# Fitting a nanobody to a helical face of a DUF2281 protein

A surface that mixes oily and polar side chains poses a double problem: a binder must cover the hydrocarbon closely while offering new partners to the polar groups it takes away from water. The target here, a DUF2281 domain-containing protein from Chloroflexota, presented such a surface, with leucines, methionines, asparagines and basic residues spread over its helices and an adjoining loop.

Target sequence: MAVAQPSVMFYEILDFLASLPTPEQIIAFKPSETLDQRLYYLLDQNQHDALTDEERSELDEFLRMNHFMNMLKIRMREKLAAS

Starting nanobody (VHH) sequence: QVQLVESGGGLVQAGGSLRLSCAVSGRTFGALSVGWFRQAPGKEREFVAGIEGIGGDTYVADSAKGRFTISRDNAKNSVYLQMDSLKPEDTALYYCAAVRFVLFNIFLEEGDYDYWGQGTQVTVSS

Predicted complex (target, then binder):
């Protein structure tokens, strides 16, 4: 493996986008329950200053992917408003 | 389970500044996204500014961009709206609102929020 493996979240988003979703489907996209529960755990650990280095890296990835998807959703709302 | 109390409203002259505070009670403060809304007489309640619970990303409505800044202080379980260069058009009842952070959830509209404060009046005189 030449690079670090992407997270489960990355693959969930990739698979979703590869399904060629409509703007409405993109706006409605939700994480799996597993990812939601994992995020909750990481947020709780962060609040108690208890993250390991690996967990901090994982939380940072959640932040980046969350930002990406929210930017995409905003663009989809703009696209629908222009129709 | 989550309670929001706004403060900092009042009467101010045009061009002046106010800082609104939203005190949040509840053990999950760090996981809450918080937004400020306002409602002027005869108008619908509108989004003003918001801050994401994770990462601290902020969003500011076009009408307030460059004049209003939202911030959070996790030690005080509080969110602040700094309002500068106030105009008579900013006169409104200002509400703090919150929702639990959920991945991929846009929180820019009234319907995105679960918890609401009672509001604090801001009046900007000419």
């Amino acid at each position: 493996m030449a690079v670090a493996q992407p997270s489960v979240m990355f693959y969930e988003i990739l698979d979703f986008l590869a399904s060629l979703p409509t703007p409405e489907q993109i706006i409605a996209f939700k994480p799996s329950e597993t990812l939601d529960q994992r995020l909750y755990y990481l947020l709780d650990q962060n609040q108690h200053d208890a993250l390991t280095d690996e967990e901090r890296s994982e939380l940072d990835e959640f932040l980046r992917m969350n930002h990406f998807m929210n930017m995409l959703k905003i663009r989809m709302r703009e696209k629908l408003a222009a129709s | 389970q989550v309670q929001l109390v706004e403060s900092g409203g009042g009467l101010v002259q045009a061009g002046g500044s106010l800082r609104l505070s939203c005190a949040v009670s509840g053990r999950t403060f760090g996981a809450l996204s918080v937004g400020w809304f306002r409602q002027a007489p005869g108008k619908e309640r509108e989004f003003v500014a918001g801050i994401e619970g994770i990462g601290g990303d902020t969003y500011v409505a076009d009408s307030a961009k460059g004049r209003f800044t939202i911030s959070r202080d996790n030690a005080k379980n509080s969110v602040y709206l700094q309002m500068d260069s106030l105009k008579p058009e900013d006169t409104a009842l200002y509400y703090c609102a919150a929702v639990r952070f959920v991945l991929f959830n846009i929180f820019l509209e009234e319907g995105d929020y679960d918890y609401w404060g009672q509001g604090t009046q801001v009046t900007v005189s000419s």

All structures and outcomes were computed, and none was measured in an experiment. Numbering is sequential along each chain and follows no antibody convention. Each mutant was made from the best design so far, the incumbent, and compared with it. The binder's recognition loops are called CDR1, CDR2 and CDR3.

## The target's leucine surface and basic edge

The first mutant had leucine in place of Ile54 and aspartate in place of Glu109. Its predicted affinity was about the same, and the starting design remained the incumbent. In CDR2, Leu54 still lay against target Leu43 but exchanged Leu63 for Leu59. In CDR3, the shorter Asp109 lost the salt bridge to target Arg77. That bridge may have been worth little, as exposed ion pairs often are, or a new contact between binder Arg100 and target Tyr40 may have compensated.

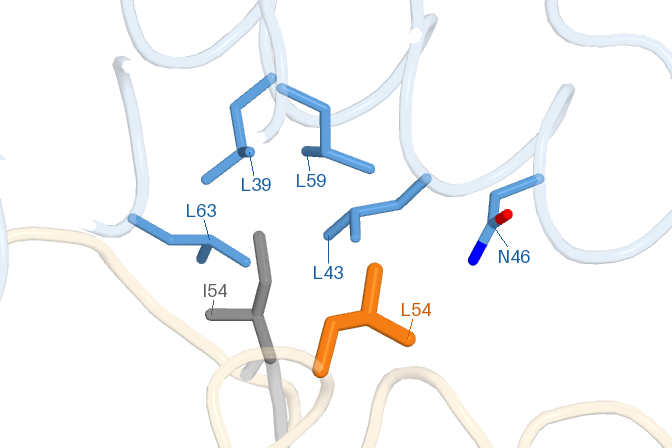
Leucine in place of Ile54 near target Leu43, Leu59 and Leu63, with the old side chain gray, the new one orange and target residues blue. Dashes in these pictures mark polar contacts in a single prediction; a bond that most other predictions lack is treated as absent in the text.

Glutamine in place of Phe101, with valine in place of Leu103, was disfavored by the calculation. Phe101 had covered target Leu39 and Asn66, whereas glutamine lay against Lys30. Valine kept target Pro31, Leu39 and Asn66 but fell short of Met9 and Phe62. Both CDR3 changes gave up hydrophobic contact, so either could have been responsible.

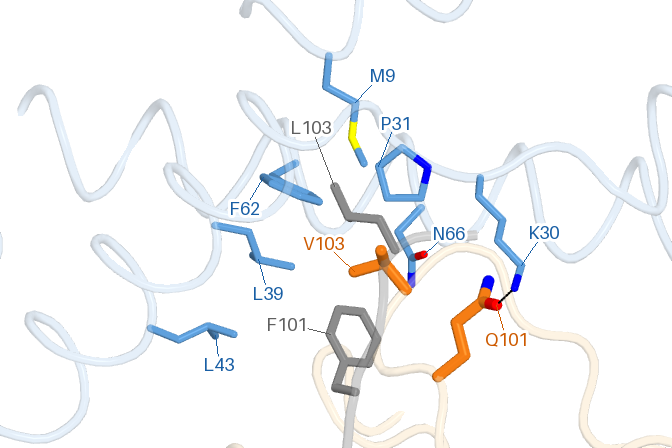
Valine in place of Leu103 and glutamine in place of Phe101, with target Met9, Lys30, Leu39 and Phe62.

With leucine in place of Ala31 and valine in place of Ile54, predicted affinity was higher, and this mutant became the incumbent. The contacts did not explain why. Position 31 in CDR1 only grazed target Leu43 before and after, valine kept isoleucine's hold on target Leu43 and Leu63, and binder Glu52 even lost its hydrogen bond to target Asn70.

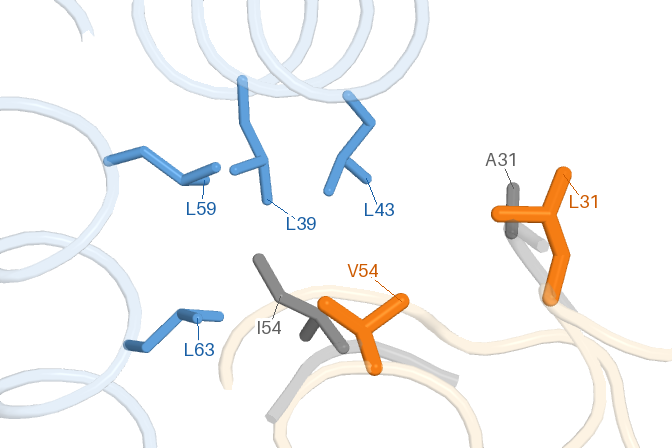
Valine in place of Ile54 and leucine in place of Ala31, with target Leu39, Leu43 and Leu63.

## CDR3 against the target's loop and helices

A mutant with arginine in place of Leu103 and tyrosine in place of Leu108 was expected to be a far weaker binder. Leu103 had sat among target Met9, Pro31, Leu39, Phe62 and Asn66, and Leu108 against target Ile74. The mutant could not be placed reliably on the target, so its contacts were unknown. Burying a charge in a largely oily pocket was a plausible cause, although the tyrosine could have contributed.

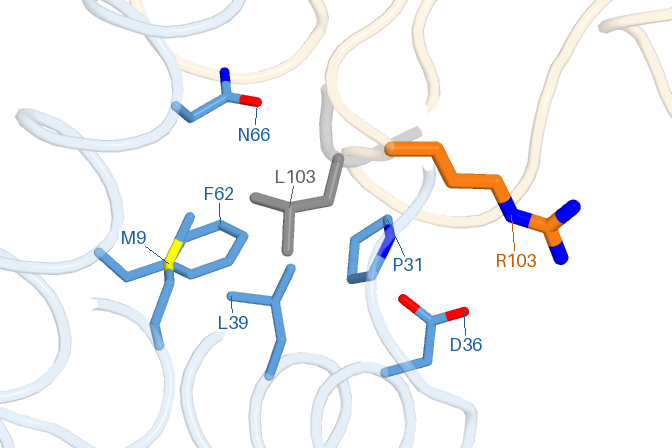
Arginine in place of Leu103, with target Met9, Pro31, Leu39 and Phe62.

Asparagine in place of Gly30 and serine in place of Ile106 lowered predicted affinity. Isoleucine had rested on target Asn70, Lys73, Ile74 and Arg77, while serine offered only a hydrogen bond to Arg77. Lysine and arginine have long hydrocarbon stems, and the new bond probably did not repay the lost packing. Binder Asn30 merely brushed target Gln47.

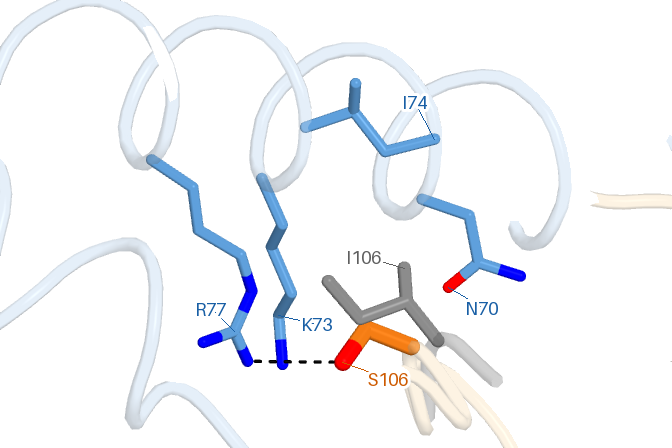
Serine in place of Ile106, with target Asn70, Lys73, Ile74 and Arg77.

Serine in place of Phe104, together with tyrosine in place of Glu109, was disfavored by the calculation. Ser104 retained the backbone hydrogen bonds to target Asn66 and Lys73 but no longer reached Met9, Ile13 or Phe29. Tyr109 gave up the salt bridge to target Arg77, and binder Asn105 lost its backbone bond to target Asn70. Since the bridge had vanished earlier without a net penalty, the missing ring at 104 was the likelier cause.

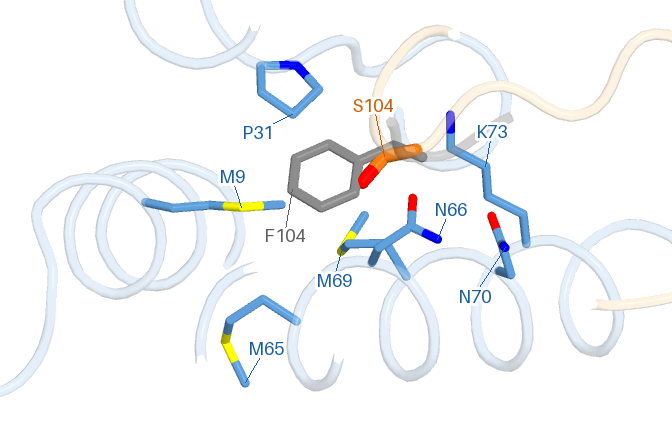
Serine in place of Phe104, with target Met9, Pro31, Asn66 and Met69.

For lysine in place of Arg100 and leucine in place of Phe104, predicted affinity was lower. Position 100 stayed at the fringe of target Tyr40. Leucine preserved the backbone bonds and most of the ring's packing, but missed target Ile13. This suggested that the site rewarded reach and shape as well as hydrophobicity, though the lysine was not tested alone.

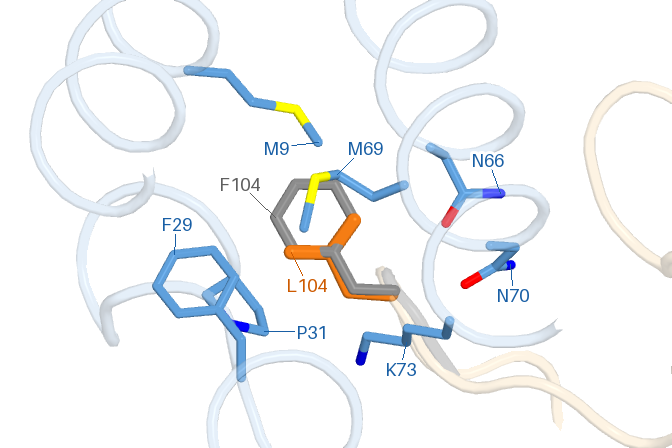
Leucine in place of Phe104, with target Met9, Phe29, Pro31 and Met69.

Asparagine in place of Glu52 and phenylalanine in place of Leu103 were strongly disfavored by the calculation. Asn52 lost the hydrogen bond to target Asn66. The ring at 103 left target Met9 and Pro31 for Leu43 and Leu63, while binder Phe101 came away from target Leu39 and Asn66. The larger side chain may have made its new contacts at a neighbor's expense.

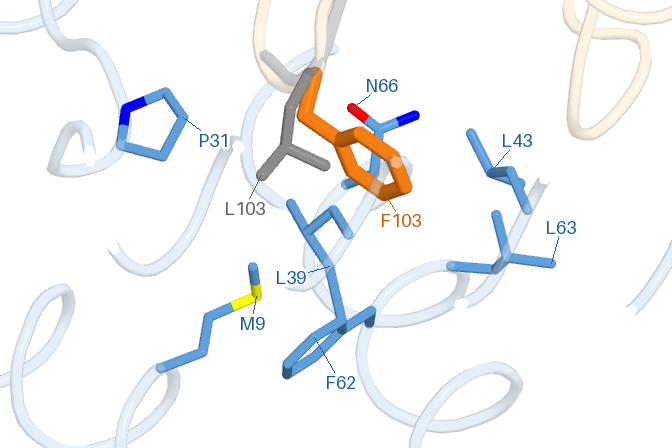
Phenylalanine in place of Leu103, with target Leu39, Leu43, Phe62 and Leu63.

With glutamine in place of Glu52 and proline in place of Leu103, the nanobody was expected to be a weaker binder. Gln52 hydrogen-bonded to target Asn70 as well as Asn66, but proline kept only target Pro31 and Leu39 among leucine's partners. Binder Phe101 and Ile106 also lost contacts, perhaps because proline's constrained backbone altered the loop.

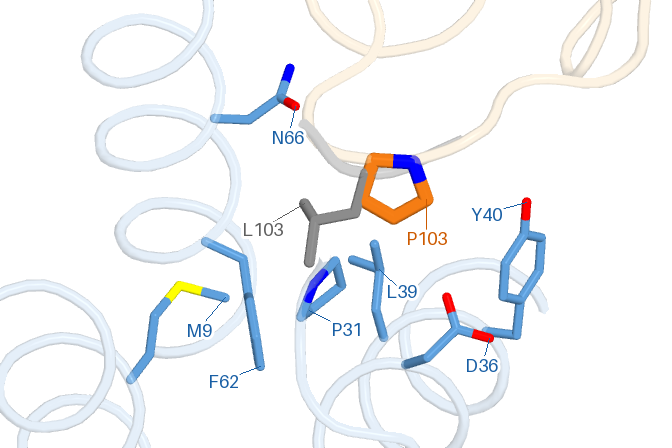
Proline in place of Leu103, with target Met9, Pro31, Leu39 and Phe62.

## Around target Asn70, and the flank of CDR3

Glutamine in place of Glu52, this time with threonine in place of Ile106, was favored by the calculation, and both changes passed into the incumbent. Glutamine kept the hydrogen bond to target Asn66 without carrying a charge, which may have made it easier to take out of water. Threonine held target Asn70 and Ile74 while releasing Lys73 and Arg77. Unlike serine, it retains a branch and a methyl group for packing. Binder Arg100 also settled against target Tyr40. Neither change could be credited alone.

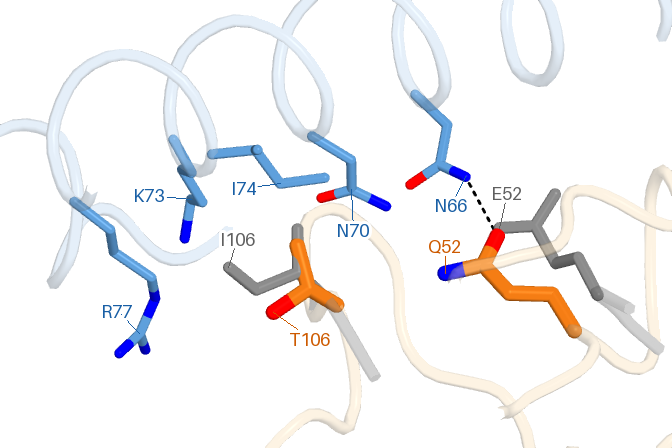
Threonine in place of Ile106 and glutamine in place of Glu52, with target Asn66, Asn70 and Ile74.

Phenylalanine in place of Tyr59 and tyrosine in place of Asn105 gave a lower predicted affinity. Without the hydroxyl, Phe59 touched target Asn70 but could not hydrogen-bond to it. Tyr105 lost the backbone bond to that same residue and lay against target Lys30. Binder Gln52 and Asp57 took up bonds to target Asn70, apparently without making up the deficit, and binder Glu109 lost its salt bridge.

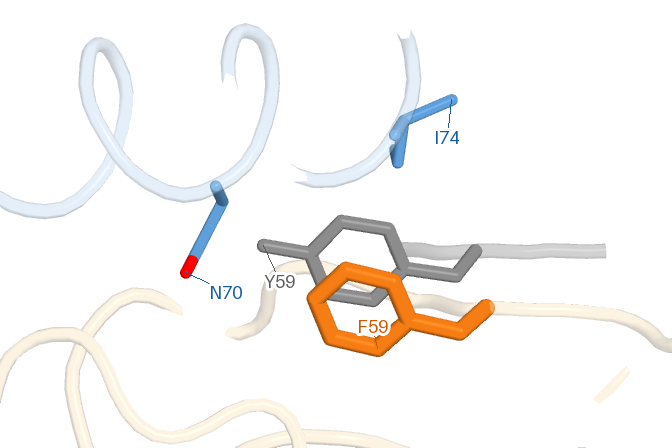
Phenylalanine in place of Tyr59, with target Asn70 and Ile74.

The mutant with leucine in place of Phe107 and serine in place of Gly111 was expected to be a stronger binder and became the incumbent. Neither position had a lasting contact with the target before or after, so the effect was presumably indirect, perhaps through the shape of CDR3. Binder Tyr59, Phe101 and Phe104 gained contacts with target Met71, Leu63 and Lys30, respectively. Other contacts disappeared, including the bond from binder Gln52 to target Asn66.

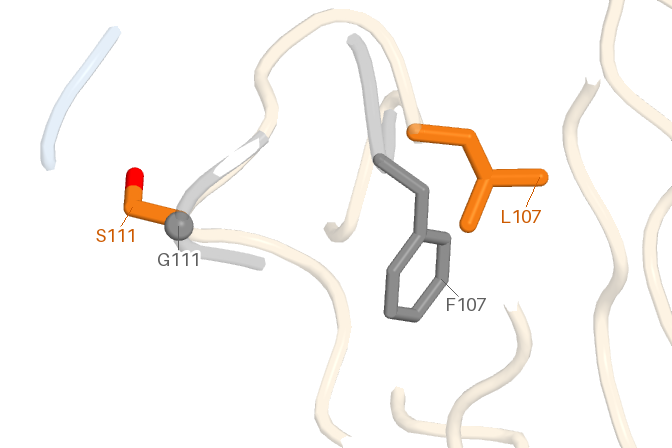
Leucine in place of Phe107 and serine in place of Gly111, with no target residue near enough to draw.

## The center of CDR3 and neighboring CDR2

Glutamine in place of Leu103 and tryptophan in place of Phe104 lowered predicted affinity. Gln103 formed hydrogen bonds to target Asp36 and the backbone of Leu35, but neither new side chain reached target Met9. Trp104 also lost the backbone bond to target Lys73. New polar bonds and a bigger ring seemed a poor exchange for the earlier hydrophobic fit.

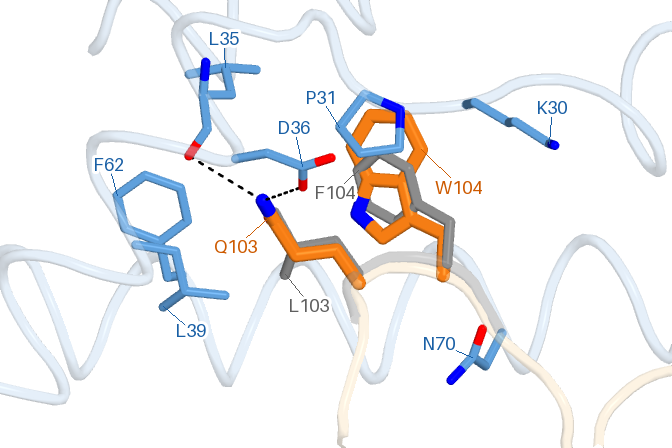
Tryptophan in place of Phe104 and glutamine in place of Leu103, with target Pro31, Leu35, Asp36 and Leu39.

With phenylalanine in place of both Leu103 and Asn105, predicted affinity was far lower. Phe105 kept the backbone bond to target Asn70. Phe103 again moved toward target Leu43 and Leu63, leaving Met9, Pro31 and Leu35, while binder Phe101 traded target Leu39 and Leu63 for Leu43. The rings at 101 and 103 appeared to compete for one surface.

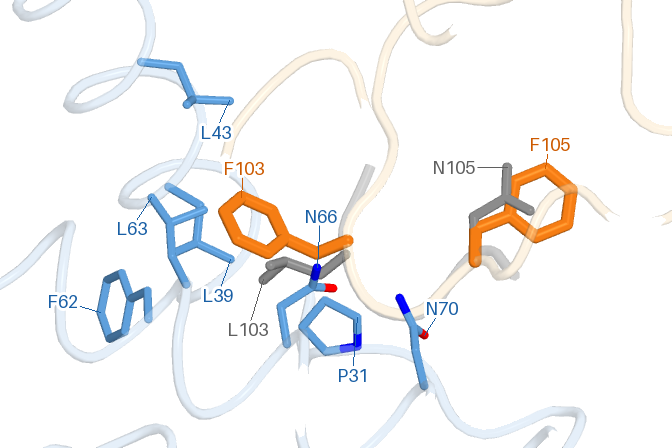
Phenylalanine in place of both Leu103 and Asn105, with target Leu39, Leu43, Leu63 and Asn70.

Lysine in place of Asp57, paired with isoleucine in place of Arg100, was disfavored by the calculation. Lysine still lay against target His67 but lacked aspartate's hydrogen bond, plausibly because its amine could not serve as an acceptor. Ile100 lost arginine's faint contact with target Tyr40. Backbone bonds from binder Phe101 to target Tyr40 and from binder Phe104 to target Lys73 also went, so the cost may have been spread widely.

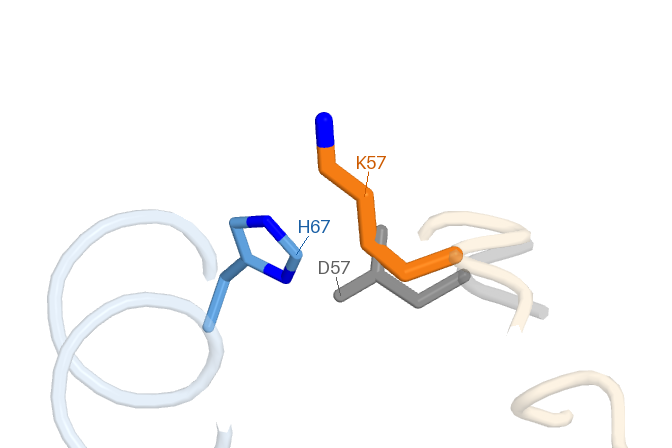
Lysine in place of Asp57, with target His67.

Methionine in place of Tyr59 and phenylalanine in place of Leu103 were expected to make a much weaker binder. Methionine kept target Ile74 but lost Met71 and the hydrogen bond to Asn70. Phe103 retained target Met9 this time, yet still left Pro31 and Leu35, and binder Phe101 again lost target Leu39. A large penalty recurring alongside different partner changes pointed to the ring at 103.

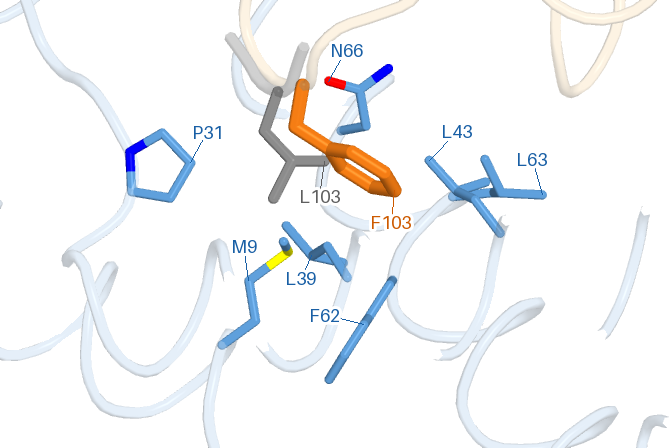
Phenylalanine in place of Leu103, with target Met9, Pro31, Leu39 and Leu43.

Asparagine in place of both Tyr59 and Val102 left predicted affinity essentially unchanged, and the incumbent stayed. Asn59 gave up target Asn70 and Met71 and only skimmed Ile74, while position 102 remained marginal to the interface. The contacts did not explain this tolerance, which cautioned against blaming earlier losses on removal of the tyrosine.

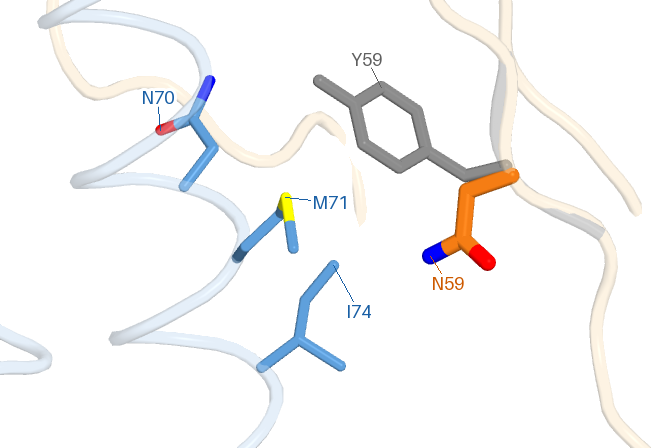
Asparagine in place of Tyr59, with target Asn70, Met71 and Ile74.

Leucine in place of Gly55, with phenylalanine in place of Asn105, was heavily disfavored by the calculation. Leu55 made fuller contact with target Leu63, and Phe105 kept the backbone bond to target Asn70. Binder Tyr59 and Glu109 lost packing against target Met71 and Arg77, respectively, but that hardly accounted for so large a drop. Glycine and asparagine both suit unusual backbone angles, so loop strain was one possibility.

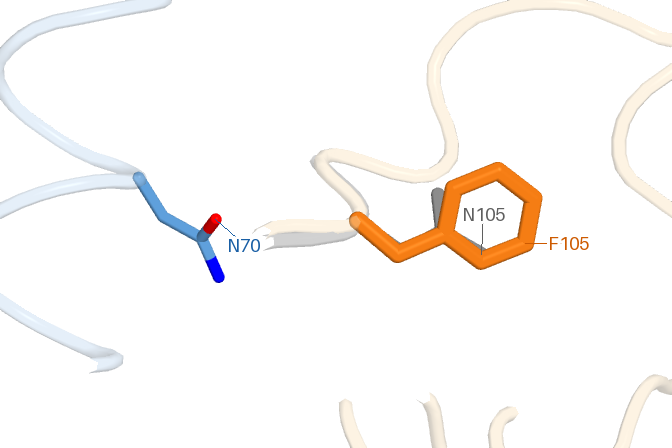
Phenylalanine in place of Asn105, with target Asn70.

## The interface as a whole

The best design carried leucine in place of Ala31, glutamine in place of Glu52, valine in place of Ile54, threonine in place of Ile106, leucine in place of Phe107 and serine in place of Gly111. Its predicted affinity was far higher than that of the starting nanobody, and its interface was modelled with confidence.

Final sequence: QVQLVESGGGLVQAGGSLRLSCAVSGRTFGLLSVGWFRQAPGKEREFVAGIQGVGGDTYVADSAKGRFTISRDNAKNSVYLQMDSLKPEDTALYYCAAVRFVLFNTLLEESDYDYWGQGTQVTVSS

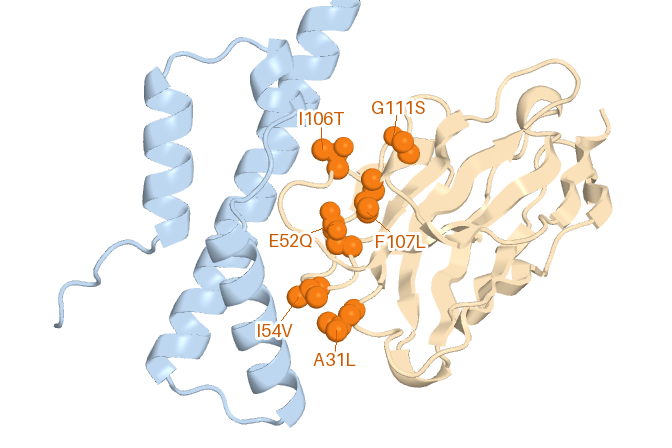
The whole final complex, with the target pale blue, the binder pale orange and side chains that differ from the start as orange spheres.

The predictions favored a binder built around a hydrophobic CDR3 core. Phe101 covered target Leu39 and Leu63, Leu103 fitted among target Met9, Pro31, Leu35 and Leu39, and Phe104 reached target Ile13, Phe29 and Met69. Backbone bonds from binder Phe104 and Asn105 met the polar target residues Asn66, Asn70 and Lys73.

Around that core, the favored design placed a small branched side chain at 54 against the target's leucines, a neutral amide at 52, aspartate at 57 beside target His67, and threonine at 106. Binder Tyr59 and the Glu109 salt bridge appeared more negotiable. The gains came from modest changes outside the core, some at positions that did not touch the target.

The predictions argued against making binder position 103 smaller, polar, charged or aromatic, and against serine, leucine or tryptophan at 104. Mutants with an aromatic residue at 105, serine at 106, lysine at 57 or leucine at 55 also fared poorly. Because the changes came in pairs, these preferences remained inferences, and the best supported was to keep leucine at 103 and phenylalanine at 104.